The binder covered a mostly helical surface of antibiotic biosynthesis monooxygenase from an Acidimicrobiia bacterium, where leucines lie among charged side chains. All structures and outcomes described here were computed, not measured.

Target sequence: MKQIEVSEFLVTQGEMQAFTSAMQTWERLAMRDENGPEQHAVLVNDENACLVTAVTQFASAERAAAFRETGLGDELLARVSAHCDKAPVVRHYSLYYEAGPEGPDVVFGQDVHESG

Starting binder sequence: NEEEISEEDLEDLLLLAELFYELVMKENGRFTPEDEERIIRRVRRYFRDDGSSVFDRIIRRRLRELRRQ

Backbone model:
């Protein structure tokens, strides 16, 4: 079952460019790790451009935990957080299901995926 | 083969060495030769295994620069 990590950031006004650069470094290095994320999306709130959400997908809860144990994610997150007004809020989710034009994929109780 | 290292790979090698050095110092408060060898192996795992002794030399040089600070 895929693991989703949702991180909320309040970017310091005027520091979006530096935040973005630090986040792109986070993505690049994290994805080099054998247990690193397989997808990473960065969302900017339509009502407040300083509110940023990162949605990070791992292949499983076990891989997400193994990545967290390296400490790399936390060190890289500290560099991102230097451009924020407060500590990021991080939450973890199991991907229960997702749907597309071809209908929902059945991910509950299955580990087999053909996604790239 | 040193000339085949991309600027991005070089930048990533140096940054990974620094980040793992900081992790060791945060956790242990000191940096040993065993830590140096362990970091070299960890950083190399982020690159292809046929990455040569060039990667080791770059990582070791960076770690020794960090120790002198």
């Amino acid at each position: 079952m895929k693991q989703i990590e949702v991180s909320e950031f309040l970017v310091t006004q005027g520091e979006m460019q530096a935040f973005t650069s630090a986040m792109q470094t986070w993505e690049r290095l994290a994805m080099r790790d054998e247990n690193g994320p397989e997808q990473h999306a960065v969302l900017v709130n339509d009502e407040n451009a300083c509110l940023v959400t990162a949605v990070t997908q791992f292949a499983s809860a076990e891989r997400a935990a193994a990545f967290r144990e390296t400490g790399l994610g936390d060190e890289l997150l500290a560099r991102v957080s230097a451009h924020c007004d407060k500590a990021p809020v991080v939450r973890h989710y199991s991907l229960y299901y997702e749907a597309g034009p071809e209908g929902p994929d059945v991910v509950f109780g299955q580990d087999v995926h053909e996604s790239g | 083969n040193e000339e085949e290292i991309s600027e991005e790979d070089l930048e990533d090698l140096l940054l990974l060495a620094e980040l793992f050095y900081e992790l060791v110092m945060k956790e242990n408060g000191r940096f040993t030769p065993e830590d140096e060898e362990r970091i070299i192996r960890r950083v190399r795992r982020y690159f292809r295994d046929d990455g040569s002794s060039v990667f080791d030399r770059i990582i070791r040089r960076r770690l020794r620069e960090l120790r002198r600070q």

The binder's first helix ran from target Arg28 and Arg32, across Leu29, Leu72 and Leu76, to Glu75. Its second helix placed Tyr46 and Phe47 against target Arg32. Mutations always refer to the binder, and each mutant was compared with the parent sequence, the best design up to that point.

## Mutant 1

With Leu19 to Ile and Glu22 to Arg, predicted binding improved over the parent sequence. Ile19 still packed against target Leu72 and Leu76 and also reached Glu75. Arg22 formed a salt bridge with Glu75, which Glu22 had only grazed. Replacing a like charge with an opposite one plausibly helped, although neither mutation was tested alone. Both were carried forward.

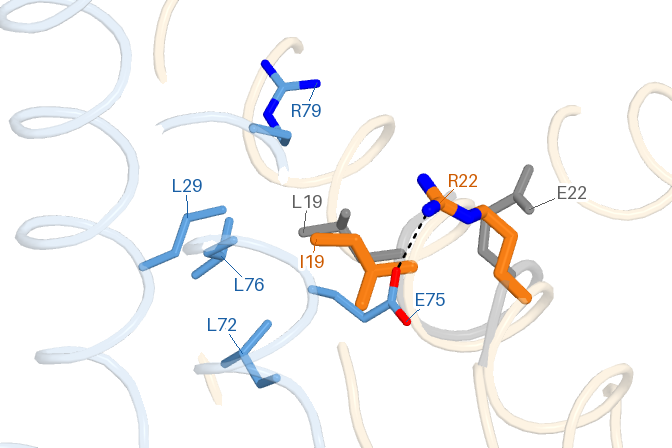
Leu19 to Ile and Glu22 to Arg near target Leu72, Glu75 and Leu76, with old side chains gray, new ones orange and target residues blue. Dashes in these pictures mark polar contacts in a single prediction; the text follows the consensus of the predictions, so the two can differ.

## Mutant 2

Predicted affinity for the Asp12 to Tyr, Tyr46 to Asp variant fell sharply. Tyr12 reached target Thr25 but gave up salt bridges to Arg28 and Arg32. Asp46 lost the tyrosine's hydrogen bonds and its packing on target Leu72, and put a negative charge beside Asp33. Either mismatch could have contributed.

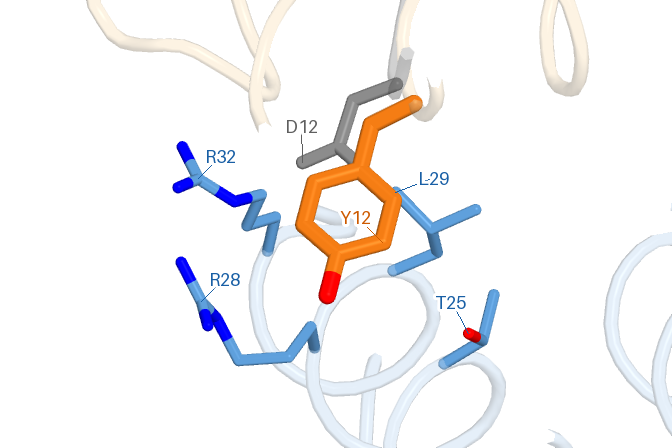
Asp12 to Tyr beside target Thr25, Arg28, Leu29 and Arg32.

## Mutant 3

Here Asn1 to Ser, Glu27 to Arg and Ser53 to Pro raised predicted binding. None of these positions touched the target consistently, before or after. Elsewhere, binder Arg42 gained a salt bridge to target Asp33, while Asp12 lost its bridge to Arg32 and Leu16 its contact with Leu72. The contacts offered no clear explanation. All three mutations were kept.

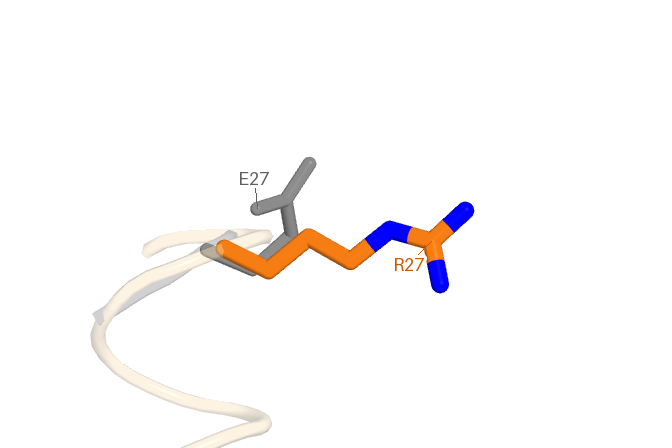
Glu27 to Arg, with no target residue close enough to draw.

## Mutant 4

For Asp12 to Glu, Arg22 to Ile and Tyr46 to Leu, modelled binding deteriorated. Glu12 paired with both target Arg28 and Arg32, but Ile22 gave up the salt bridge to Glu75. Leu46 stayed against target Arg32 and Asp33 without the tyrosine's hydrogen bonds or Leu72 contact. These losses may have outweighed the added pairing.

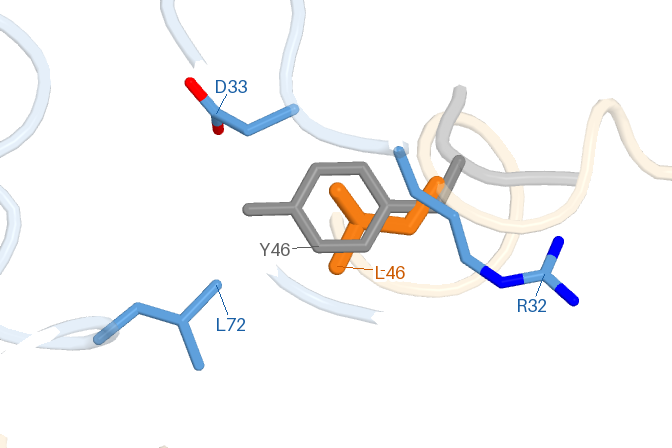
Tyr46 to Leu near target Arg32, Asp33 and Leu72.

## Mutant 5

Predicted affinity dropped steeply with Glu8 to Ser, Phe20 to Tyr and Phe47 to Met. Ser8 lost the salt bridge and most of the packing against target Arg28. Tyr20, like Phe20, made only marginal contact. Met47 scarcely met target Arg32, against which Phe47 had packed. Poorer coverage of these arginines was a possible cause.

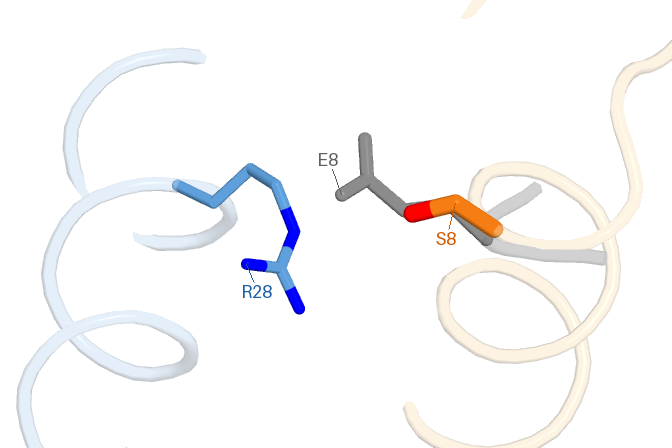
Glu8 to Ser beside target Arg28.

## Mutant 6

Glu8 to Met, Leu23 to Tyr and Tyr46 to Asn greatly lowered predicted binding. The complex could not be modelled with confidence, so the new contacts were unknown. The replaced residues had engaged target Arg28, Gly71 and Glu75, and Arg32, Asp33 and Leu72, respectively, leaving several possible causes.

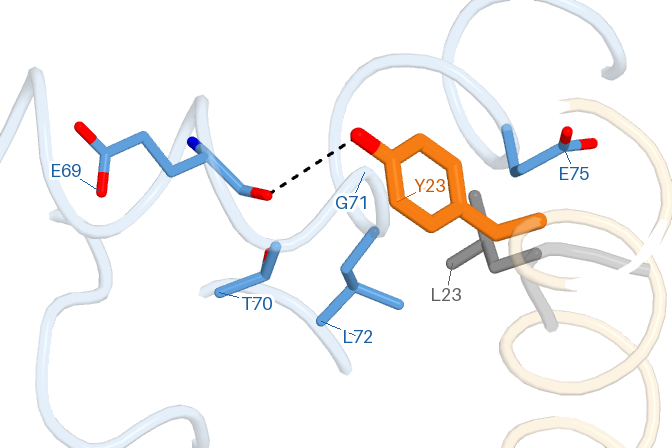
Leu23 to Tyr near target Gly71, Leu72 and Glu75.

## Mutant 7

With Glu8 to Gln and Pro53 to Ser, predicted binding was essentially unchanged. Gln8 kept the packing against target Arg28 without the salt bridge, and position 53 remained out of steady contact. The parent sequence was retained.

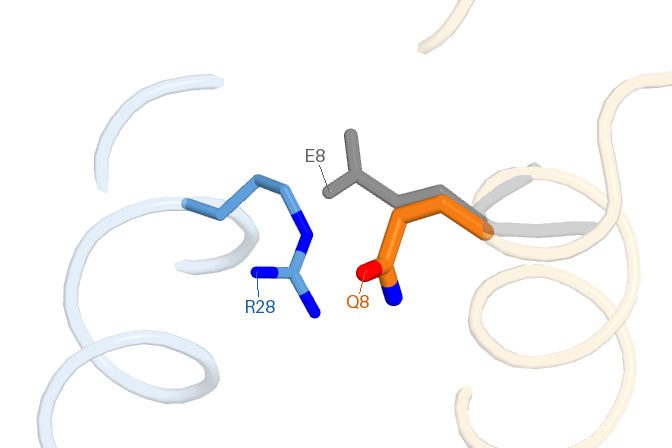
Glu8 to Gln next to target Arg28.

## Mutant 8

Predicted affinity for Glu8 to Gln alone stayed about the same. Gln8 again lay against target Arg28, suggesting that the charge here was dispensable when a similarly sized side chain remained. Comparison with the previous mutant implied that Pro53 also mattered little. Glu8 was kept.

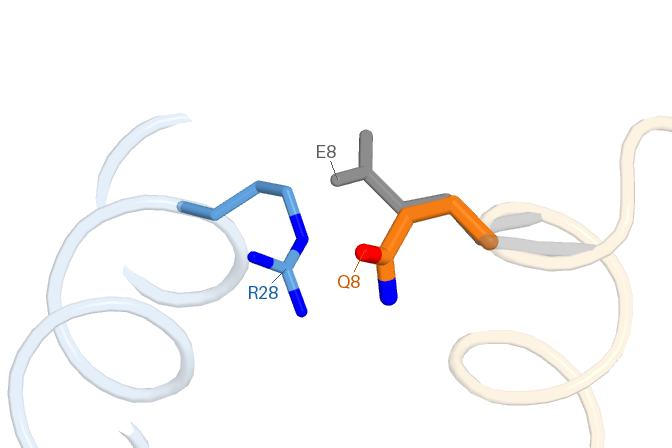
The single Glu8 to Gln mutation at target Arg28.

## Mutant 9

Here Glu8 to Gln, Tyr46 to Trp and Phe47 to Met lowered predicted binding markedly. Trp46 packed on target Leu29 and Arg32 and hydrogen-bonded to the Leu29 backbone, but lost the tyrosine's bonds to Arg32 and Asp33. Met47 again only brushed Arg32. Since Gln8 alone had been neutral, the second-helix mutations were the likelier cause.

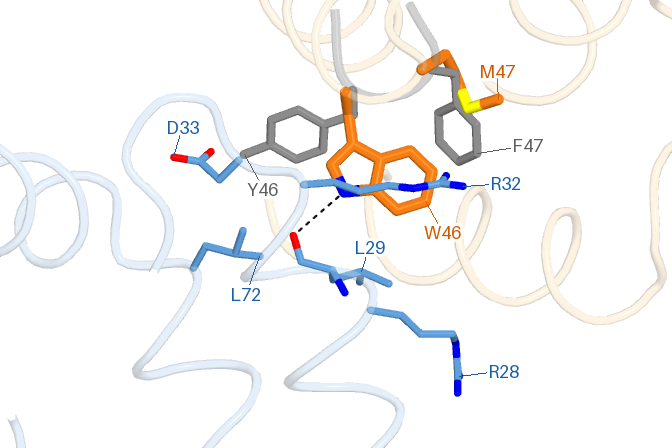
Tyr46 to Trp and Phe47 to Met near target Leu29, Arg32 and Asp33.

## Mutant 10

For Glu8 to Gln, Leu16 to Val and Phe47 to Asn, computed binding deteriorated. Gln8 and Val16 preserved packing on target Arg28 and Leu29, respectively, whereas Asn47 lost touch with Arg32. An aromatic ring can lie favorably along an arginine, so its removal may have been costly, though the smaller Val16 could also have contributed.

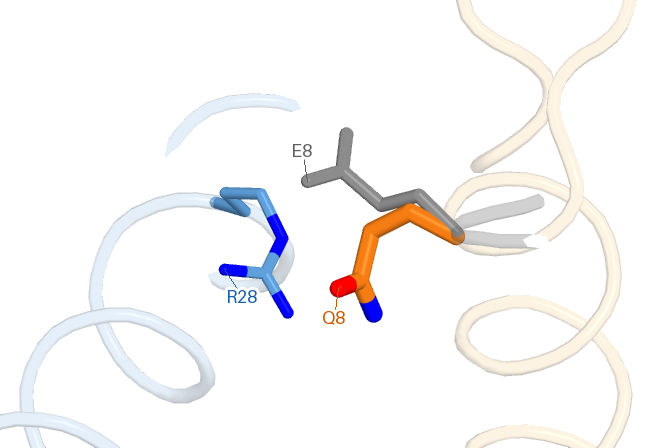
Glu8 to Gln against target Arg28.

## Mutant 11

Predicted affinity for the Asp12 to Tyr, Tyr46 to Trp variant went far down. Both rings packed against the target, but Tyr12 lost the salt bridge to Arg28 and Trp46 lacked the tyrosine's hydrogen bonds. Binder Glu8, Asp9 and Phe47 also lost their contacts with target Arg28 or Arg32, suggesting that the added bulk displaced neighboring residues.

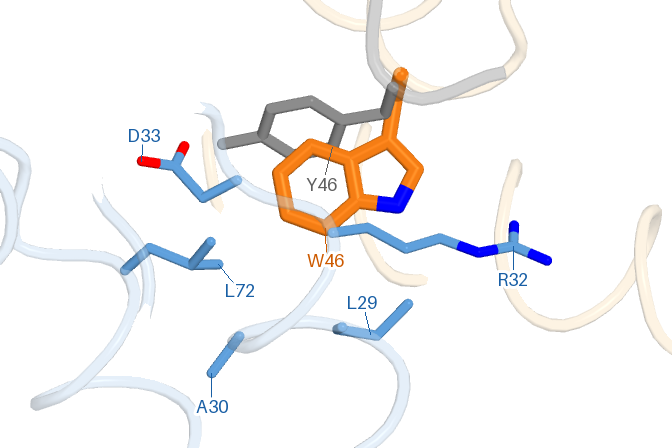
Tyr46 to Trp among target Leu29, Arg32, Asp33 and Leu72.

## Mutant 12

Lys26 to Glu kept predicted binding steady, despite replacing a salt bridge to target Glu75 with a like charge. Binder Arg22, which also paired with Glu75, may have made the lysine redundant. The mutation was not adopted.

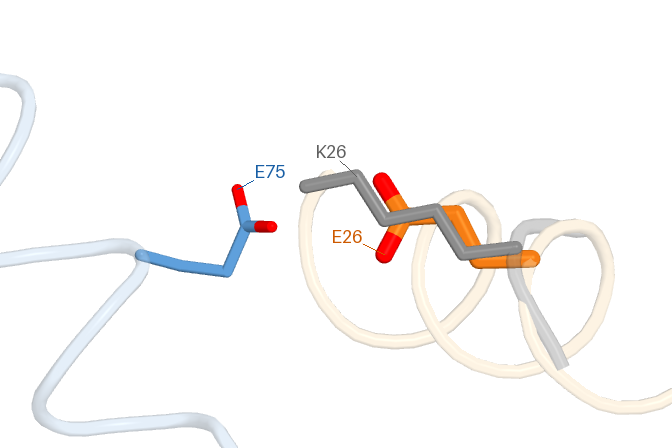
Lys26 to Glu near target Glu75.

## Mutant 13

With Tyr46 to Met, predicted binding improved. Met46 kept its backbone hydrogen bond and packing with target Arg32, but dropped the contacts with Asp33 and Leu72. The gain belonged to this single mutation, although the contacts did not explain it; a flexible, unbranched side chain may have fitted Arg32 more comfortably. Met46 joined the parent sequence.

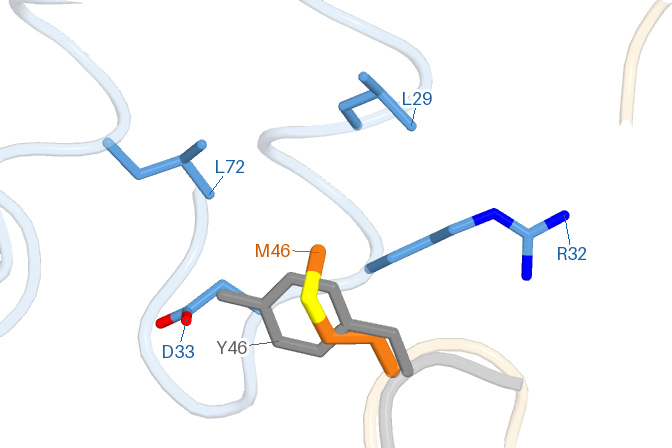
Tyr46 to Met near target Leu29, Arg32, Asp33 and Leu72.

## Mutant 14

Predicted affinity went down with Ile19 to Leu and Arg27 to Gln. Leu19 retained target Glu75 and Leu76 but lost Leu72, which binder Phe20 now contacted. In the current parent sequence, Arg27 hydrogen-bonded to the backbone of target Glu69 and Thr70, whereas Gln27 made no lasting contact. Either loss could have been responsible.

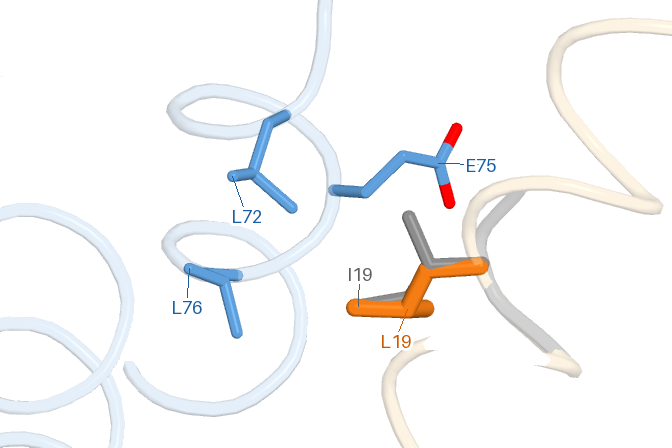
Ile19 to Leu beside target Leu72, Glu75 and Leu76.

## Mutant 15

Here Ile19 to Phe, Arg27 to Gln and Met46 to Asn strongly lowered predicted binding. No reliable binding arrangement emerged. The mutations altered the residues facing target Leu72 and Leu76, the Glu69 and Thr70 backbone, and Arg32 all at once, so their effects could not be separated.

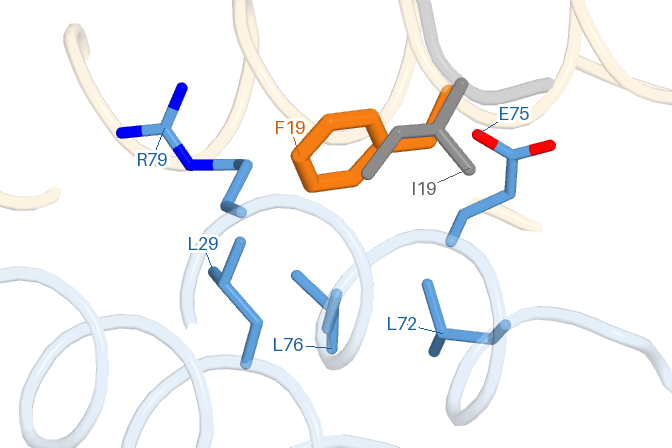
Ile19 to Phe near target Leu29, Leu72, Glu75 and Leu76.

## Mutant 16

For Glu8 to Asp, Arg27 to His and Met46 to Glu, modelled binding deteriorated severely. The shorter Asp8 and His27 lost contact with target Arg28 and the Glu69 and Thr70 backbone, respectively. Glu46 hydrogen-bonded to the backbone of target Asp33 but sat near its negative charge and lost the bond to Arg32. Reduced reach and repulsion may both have contributed.

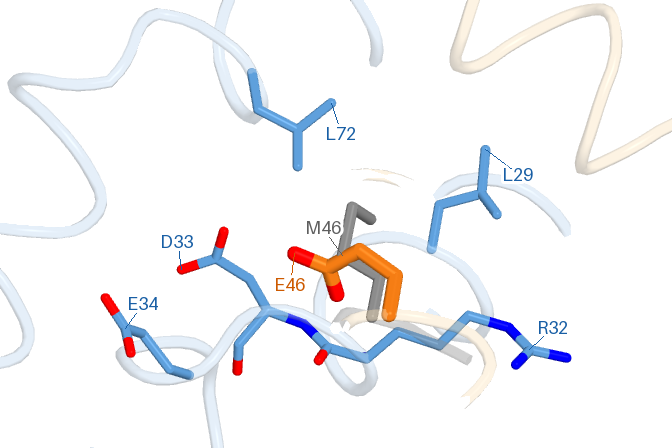
Met46 to Glu near target Arg32 and Asp33.

## Final design and target preferences

The best design was mutant 13, predicted to bind far better than the start, with a confidently modelled interface. It carried Asn1 to Ser, Leu19 to Ile, Glu22 to Arg, Glu27 to Arg, Tyr46 to Met and Ser53 to Pro.

Final binder sequence: SEEEISEEDLEDLLLLAEIFYRLVMKRNGRFTPEDEERIIRRVRRMFRDDGSPVFDRIIRRRLRELRRQ

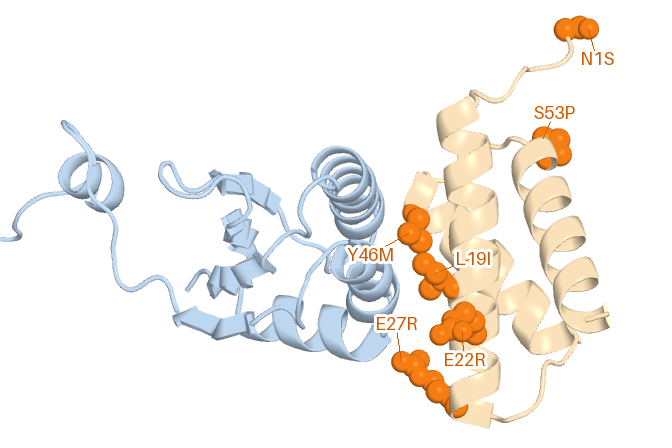
The final complex, with the target pale blue, the binder pale orange and side chains differing from the start shown as orange spheres.

The predictions favored an aliphatic center, with binder Leu16, Ile19 and Leu23 covering target Leu29, Leu72, Leu76 and Gly71. On one side, target Arg28 was matched by Asp12 and a sufficiently long residue at position 8, either Glu or Gln. On the other, Arg22 paired with target Glu75 and Arg27 reached the Glu69 and Thr70 backbone, while the charge at position 26 mattered little. On the second helix, Met46 and aromatic Phe47 covered target Arg32, and Arg42 paired with Asp33.

The predictions disfavored acidic residues, Asn or Trp at position 46, Tyr at 12, short side chains at 8, and loss of the Phe47 ring or of Arg22 or Arg27. These cautions all came from combined mutations, making them less certain than the predicted preference for Met over Tyr at position 46.